# Mutating a minibinder against a MarR-type helix-turn-helix protein

The target is an HTH marR-type domain-containing protein, or possibly one domain of it.

Target sequence: MSDSIKETPNRSVCELSLDEQLCFPLYAAANATIRAYRPLLEPLGLTYPQYLVMLVLWERDGLKVTEIGRRLHLDTGTLTPLVKRLEAAGLVQRSRLVEDERCVAVTLTQDGRALQEAARGIPGTMKQTLPLDADTVAALKAGLSRLIEVSETLNGRD

Starting minibinder, 89 residues: SKNEYAVETLEEILEKHKKDGVEALFVIFRRNRKTGELEVVLILMKDDNFLDMVTLPLDKVTEELKRRLRERAEKRGVKEVYFVNIGLQ

Predicted starting complex, target first:
């Protein structure tokens, strides 16, 4: 009795199965949703991270690079190349603040502001592409926000 | 010319969508990342949704081209026409 059935309970194998992994669905969902944005963002000349930077600035222009990073959960080392690419594209400009030359502010150009109007088509189109009900969206946002918070605490962000 | 083709293509997509109540046209001038060729992206929108998007090669960005694109769109009742440059200046 003890050998075949008890010798084959592969609890460690079950825990290592793809379907038991919390992080795999997160990884797959992120990749799939980012891929879904690509046909909408590519005509606008934006990668997904660049789109996120623009979303922040369209809400509030003239932010410091560090403030954009805080909103996006990205450090300045990750953000600086993104902002430089947006500046080279003529969508933003960087400037040092008059009151504090150590701080770099990012402002929208005329083209960057105008691009906001074209981008207004993205959320509606994505809702048609990824039709999730409001309760599912709310639950996902809450769960993902909690995961980000916990993960940043583990990295010593406290 | 490629500029003439862009104007003709705008006419075609406006006709395709004549019953859709197109509200806005976005005209994006850019360079193709792989070939370096000048391109225009034409985007038709209604109710904050994309109705159609097409990318075409261009000869040159000119004020005449912009004027013709705006006139064709406005003739079809498009209320707003935007021109955006990406990586050209």
């Amino acid at each position: 009795m003890s050998d075949s059935i008890k010798e084959t309970p592969n609890r460690s194998v079950c825990e290592l199965s793809l379907d038991e992994q919390l992080c795999f669905p997160l990884y797959a969902a992120a990749n799939a949703t980012i891929r879904a944005y690509r046909p909408l963002l590519e005509p606008l000349g934006l990668t997904y991270p660049q789109y996120l930077v623009m979303l922040v600035l369209w809400e509030r222009d003239g932010l410091k690079v560090t403030e954009i990073g805080r909103r996006l959960h990205l450090d300045t080392g990750t953000l600086t190349p993104l902002v430089k690419r947006l500046e080279a594209a003529g969508l933003v400009q960087r400037s040092r603040l008059v009151e504090d030359e150590r701080c770099v502010a990012v402002t929208l150009t005329q083209d960057g502001r105008a691009l906001q109007e074209a981008a207004r088509g993205i959320p509606g189109t994505m809702k048609q592409t990824l039709p999730l009900d409001a309760d599912t969206v709310a639950a996902l946002k809450a769960g993902l926000s909690r995961l980000i918070e916990v993960s940043e605490t583990l990295n010593g962000r406290d | 010319s490629k500029n003439e083709y862009a104007v003709e293509t705008l006419e075609e997509i406006l006709e395709k969508h004549k019953k859709d109540g197109v509200e806005a046209l976005f005209v994006i001038f850019r360079r193709n990342r792989k070939t370096g060729e000048l391109e225009v992206v034409l985007i038709l929108m209604k109710d904050d949704n994309f109705l159609d998007m097409v990318t075409l090669p261009l000869d040159k960005v000119t004020e005449e081209l912009k004027r013709r694109l705006r006139e064709r769109a406005e003739k079809r009742g498009v209320k707003e026409v935007y021109f955006v440059n990406i990586g050209l200046q």

The site is mostly helical. It brings together target residues L40 to G45, A88 to L91 and D111 to T125, mixing nonpolar side chains such as P43, L44 and A118 with charged ones such as E42, E117 and R120. The binder faces it with four strands.

Every structure and outcome here is a prediction, and none comes from measurement. Each variant mutates the binder and is compared with the parent sequence, the best design up to that point.

## Y to F at position 82, V to T at position 84

What happens when strand 4 loses one hydroxyl and gains another?

Result: Predicted affinity is about the same, so the parent sequence stays. Binder F82 rests against target E117 as tyrosine does, suggesting that the hydroxyl is dispensable. The more polar T84 only grazes target D111 and A114, where valine sits snugly.

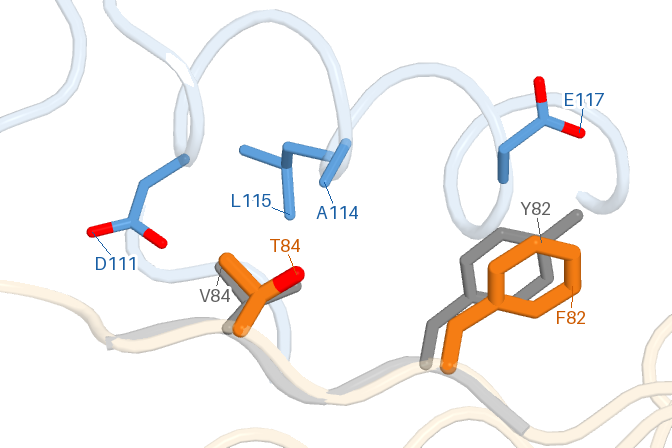
Y to F at position 82 and V to T at position 84, with old side chains gray, new ones orange, and target D111, A114, L115 and E117 blue. Only one of the repeated predictions is pictured each time, with dashes for its possible hydrogen bonds; a bond that most other predictions lack is treated as absent in the text.

## N to S at position 49

How does a shorter polar side chain fare on strand 3?

Result: The mutation is computed to be neutral and is not kept. Binder N49 touches target G124 and hydrogen bonds to Q128 and the T125 backbone, while serine hardly reaches them. A new backbone hydrogen bond between binder D48 and target G124 may compensate.

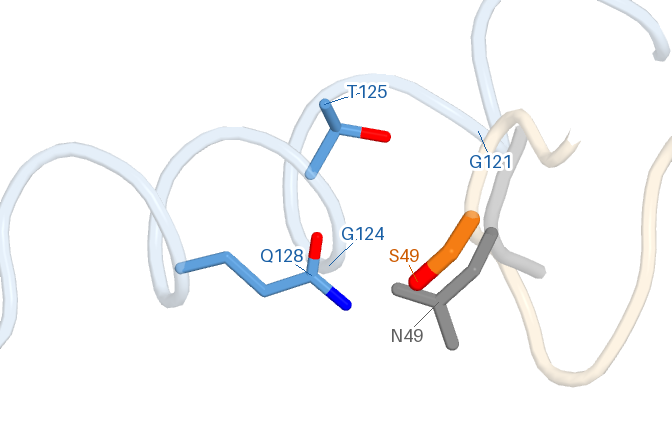
N to S at position 49, near target G121, G124, T125 and Q128.

## R to N at position 30

What does a short, neutral amide do in place of arginine on strand 1?

Result: Predicted affinity is far lower, and arginine stays. Binder R30 forms a salt bridge with target E42 and hydrogen bonds to the backbone of E42 and P43. The variant cannot be placed reliably on the target, but asparagine plausibly lacks the reach and charge that suit this spot.

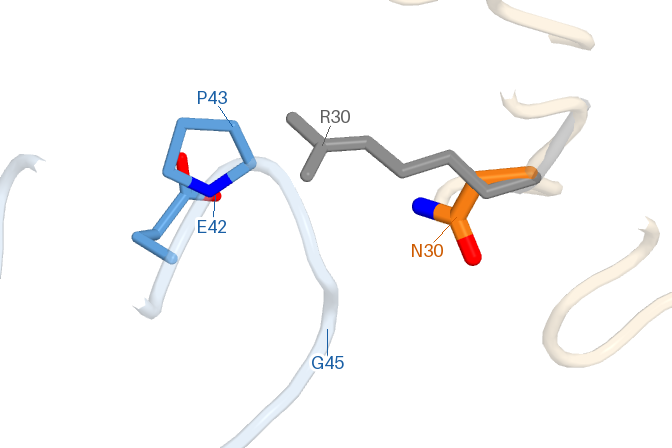
R to N at position 30, overlaid on the parent's pose beside target E42, P43 and G45.

## F to Q at position 26, V to L at position 84

What comes of an amide on strand 1 and a larger nonpolar residue on strand 4?

Result: Expected binding hardly changes, and neither mutation is kept. Binder Q26 lies against target E117 and A118, as phenylalanine does. L84 trades target D111 and A114 for L115, and binder N85 loses its backbone hydrogen bond to D111.

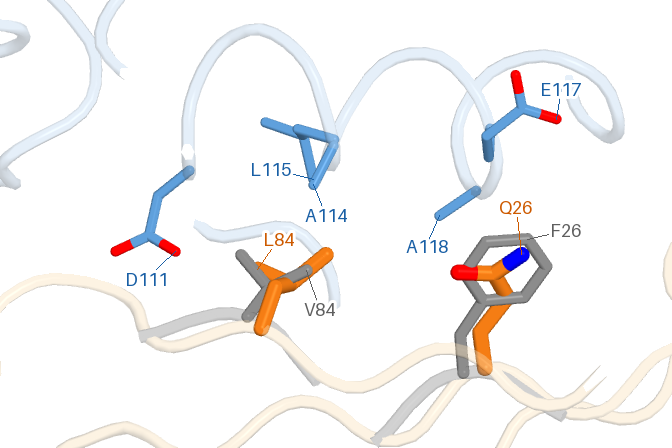
F to Q at position 26 and V to L at position 84, with target D111, A114, L115, E117 and A118.

## F to Y at position 26

What does adding a hydroxyl to this ring do?

Result: It is predicted to diminish binding sharply and is dropped. Binder Y26 still meets target E117 and A118 and adds a hydrogen bond to the E117 backbone, while binder M45 loses contact with target R120. These contacts do not readily explain so large a penalty.

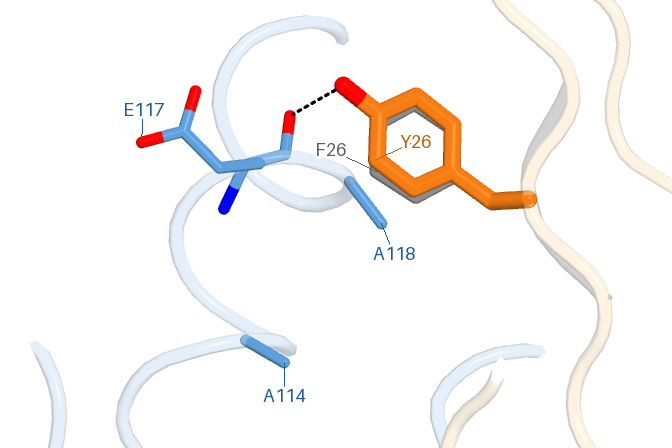
F to Y at position 26, beside target A114, E117 and A118.

## I to E at position 28, M to F at position 53

How do an acid on strand 1 and a ring on strand 3 fare together?

Result: The pair is computed to be strongly unfavorable and is discarded. In the parent sequence, I28 rests on target L44 and M53 on target P43. The variant yields no dependable bound structure. A charge against leucine could be costly, as could a rigid ring against proline, but their effects cannot be separated.

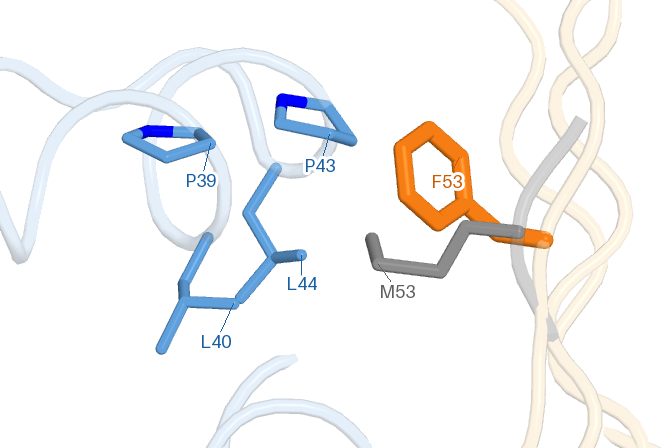
M to F at position 53, overlaid on the parent's pose near target P39, L40, P43 and L44.

## F to M at position 26

What if a flexible nonpolar chain replaces the ring?

Result: Predicted affinity is higher, and this variant becomes the parent sequence. Binder M26 keeps the contacts with target E117 and A118, and binder V84 now also reaches target L115. Methionine may mold to the helix better than a ring does, while being easier to bury than glutamine.

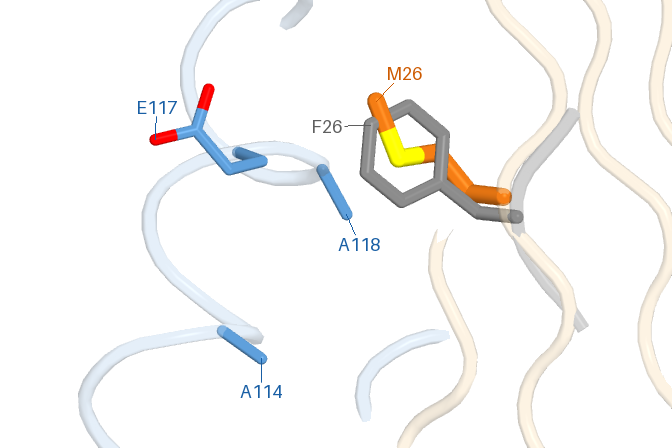
F to M at position 26, beside target A114, E117 and A118.

## R to E at position 33

Does reversing a charge in a loop matter?

Result: Predicted binding is essentially unchanged, so R33 remains. Neither side chain makes lasting contact with the target, which probably explains the indifference.

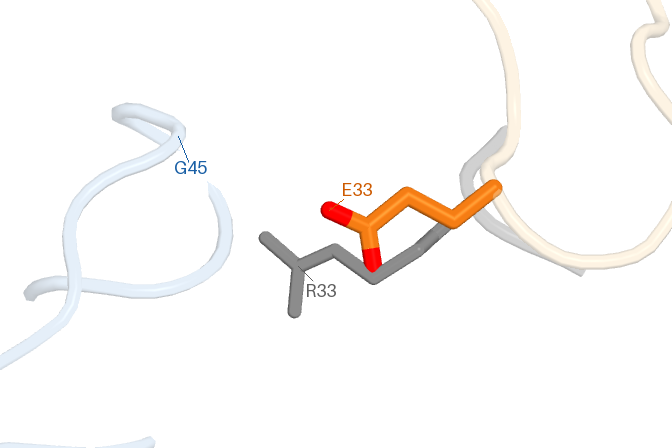
R to E at position 33, with target G45.

## F to Y at position 50

What does a hydroxyl do on this strand 3 ring?

Result: It is expected to enhance affinity, and Y50 joins M26 in the parent sequence. Both rings nestle against target L40, G121 and I122. Tyrosine swaps packing against target A118 for a hydrogen bond to its backbone, which may account for the gain. It comes out ahead even though binder positions 49 and 50 lose their hydrogen bonds to target T125.

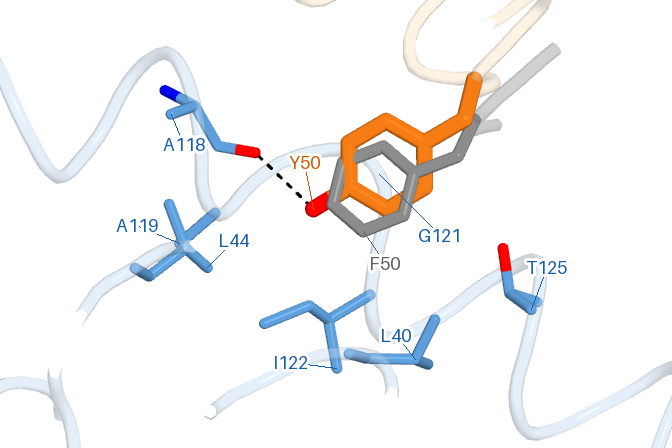
F to Y at position 50, among target L40, A118, G121, I122 and T125.

## Y to V at position 50

How does a small, branched residue do in the same place?

Result: It is expected to hurt badly, so tyrosine stays. Binder V50 merely brushes target A118, giving up the hydrogen bond and the packing against L40, G121 and I122. Binder M45 and V84 also lose touch with target R120 and L115, respectively. Valine seems too short to fill this space.

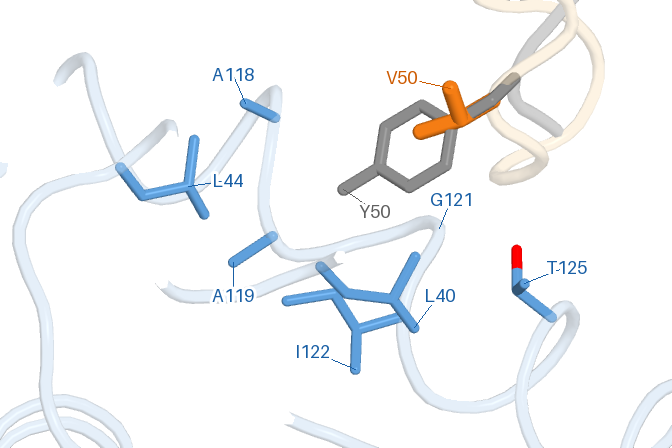
Y to V at position 50, among target L40, A118, G121 and I122.

## R to V at position 30, Y to D at position 50

What follows from valine on strand 1 plus aspartate on strand 3?

Result: The combination is expected to reduce affinity greatly and is set aside. No trustworthy bound arrangement emerges. Valine cannot reproduce binder R30's polar bonds to target E42 and P43, and aspartate would put a short, charged group where Y50 meets target L40 and I122. Either or both could be responsible.

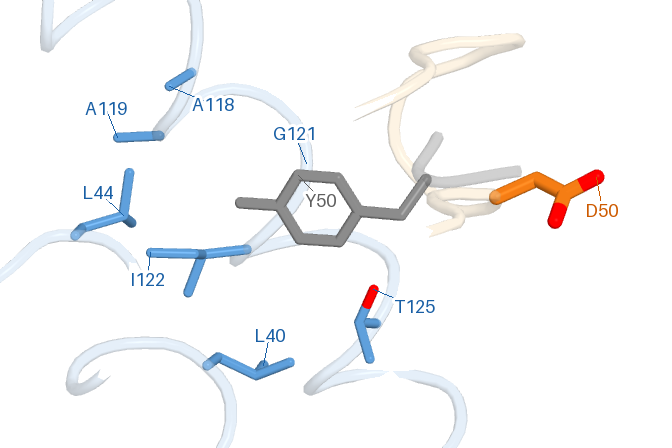
Y to D at position 50, overlaid on the parent's pose among target L40, A118, G121 and I122.

## I to Q at position 43, I to L at position 86

What happens when isoleucines on strands 2 and 4 are replaced?

Result: Predicted affinity is lower, and both isoleucines stay. Binder position 43 only skims the target with either residue. L86 keeps target L44 and adds L91, but binder I28 loses L44, and binder R30 loses its hydrogen bond to the target P43 backbone. These disturbances may outweigh the added contact, though neither mutation can be singled out.

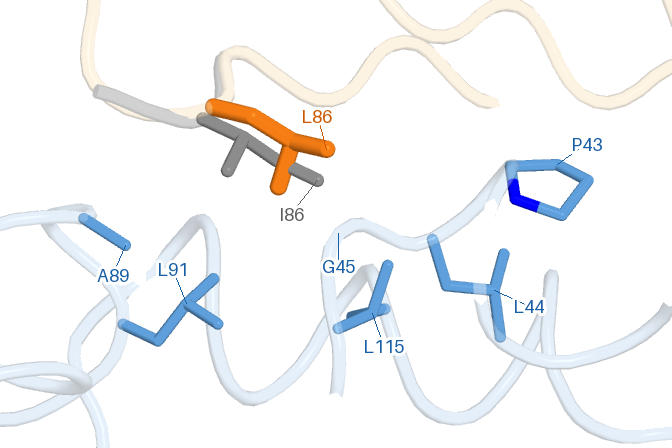
I to L at position 86, near target P43, L44, L91 and L115.

## Y to N at position 82

What does a small amide do in place of this strand 4 ring?

Result: The computed effect is roughly neutral, and Y82 is retained. Binder N82 scarcely reaches target E117, which tyrosine leans on. Gains elsewhere, including a salt bridge from binder D48 to target R120, may offset that loss.

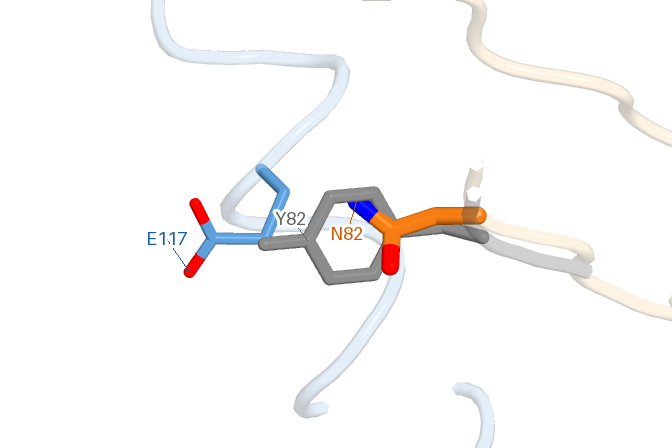
Y to N at position 82, beside target E117.

## A to K at position 24, R to K at position 30

How does strand 1 fare with two new lysines?

Result: The pair is predicted to boost binding, and both enter the parent sequence. Binder A24 has no stable target contact, whereas K24 forms a salt bridge with target E117, albeit near the like charge of R120. K30 lies against target P43 without arginine's salt bridge or hydrogen bonds, and binder I86 shifts from target L44 to L115. The new salt bridge is a plausible contributor, but neither lysine is tested alone.

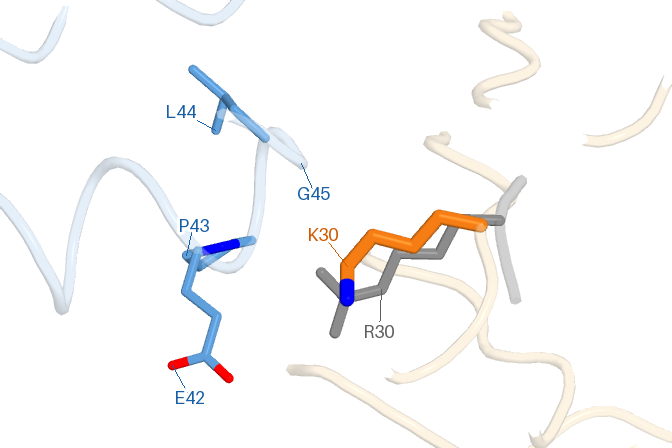
R to K at position 30, beside target E42, P43, L44 and G45.

## I to L at position 28

Does the branching of this strand 1 side chain matter?

Result: Predicted affinity holds level, and I28 stays. Binder L28 keeps target L44 and adds L115, while binder I86 moves from L115 back to L44. The two positions appear to share this nonpolar patch, with either arrangement serving about equally.

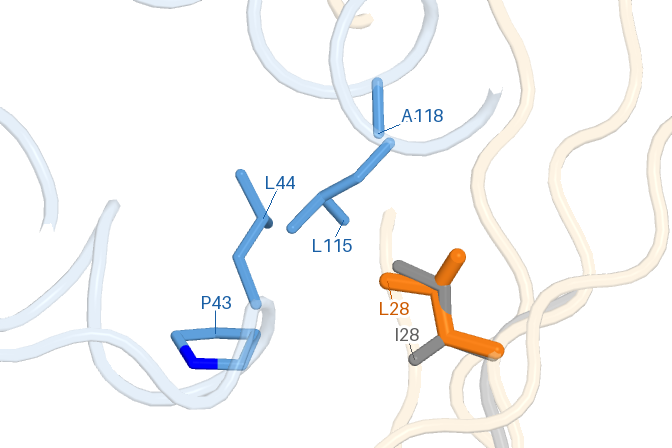
I to L at position 28, near target P43, L44, L115 and A118.

## F to N at position 83

What if this strand 4 phenylalanine becomes small and polar?

Result: Little change in binding is expected, and the parent sequence stands. Binder F83 makes only glancing contact with target D111, and N83 with D111 and A114, so this side chain probably contributes little to the interface.

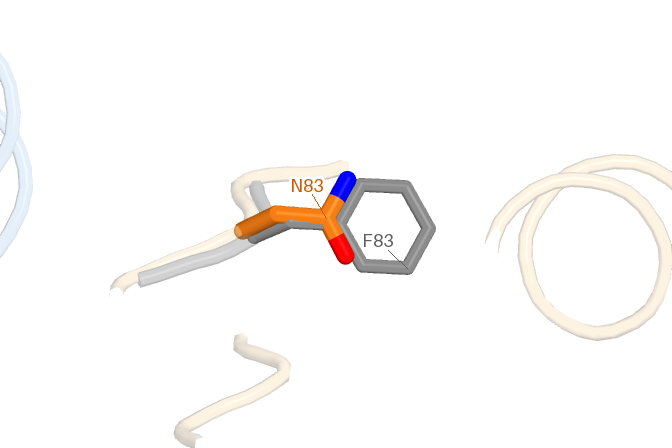
F to N at position 83, with no target residue close enough to be drawn.

## The final design

The best design carries F to M at position 26, F to Y at position 50, A to K at position 24 and R to K at position 30. Its predicted affinity is far higher than the starting design's, and its interface is modelled with confidence.

Final sequence: SKNEYAVETLEEILEKHKKDGVEKLMVIFKRNRKTGELEVVLILMKDDNYLDMVTLPLDKVTEELKRRLRERAEKRGVKEVYFVNIGLQ

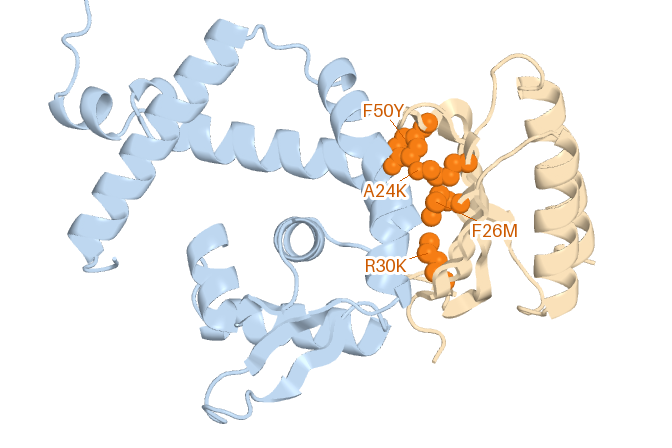
The final complex, with the target pale blue, the binder pale orange and side chains that differ from the start as orange spheres.

## What this target wants from a binder

The predictions favor a large aromatic residue at binder position 50, against target G121 and I122. Tyrosine, which also hydrogen bonds to the target A118 backbone, does best of those tried. At binder position 26, over target E117 and A118, they favor flexible methionine and strongly disfavor tyrosine. The same hydroxyl can therefore help or hurt depending on its surroundings.

Long, positive side chains suit the acidic parts of the site. Binder position 30, near target E42 and P43, does well with arginine, and the design does better still with lysine there together with K24 facing target E117. The best design also keeps nonpolar I28, M53 and I86 over target L44, P43 and L115, while the backbone at binder N85 and G87 hydrogen bonds to target D111 and A89. Binder positions 33, 49, 82, 83 and 84 tolerate the mutations tried.

The predictions argue against short side chains at binder positions 30 and 50. Acids facing the nonpolar patches, at positions 28 and 50, also look risky, although that evidence comes only from paired mutations, as does the case against Q43 with L86.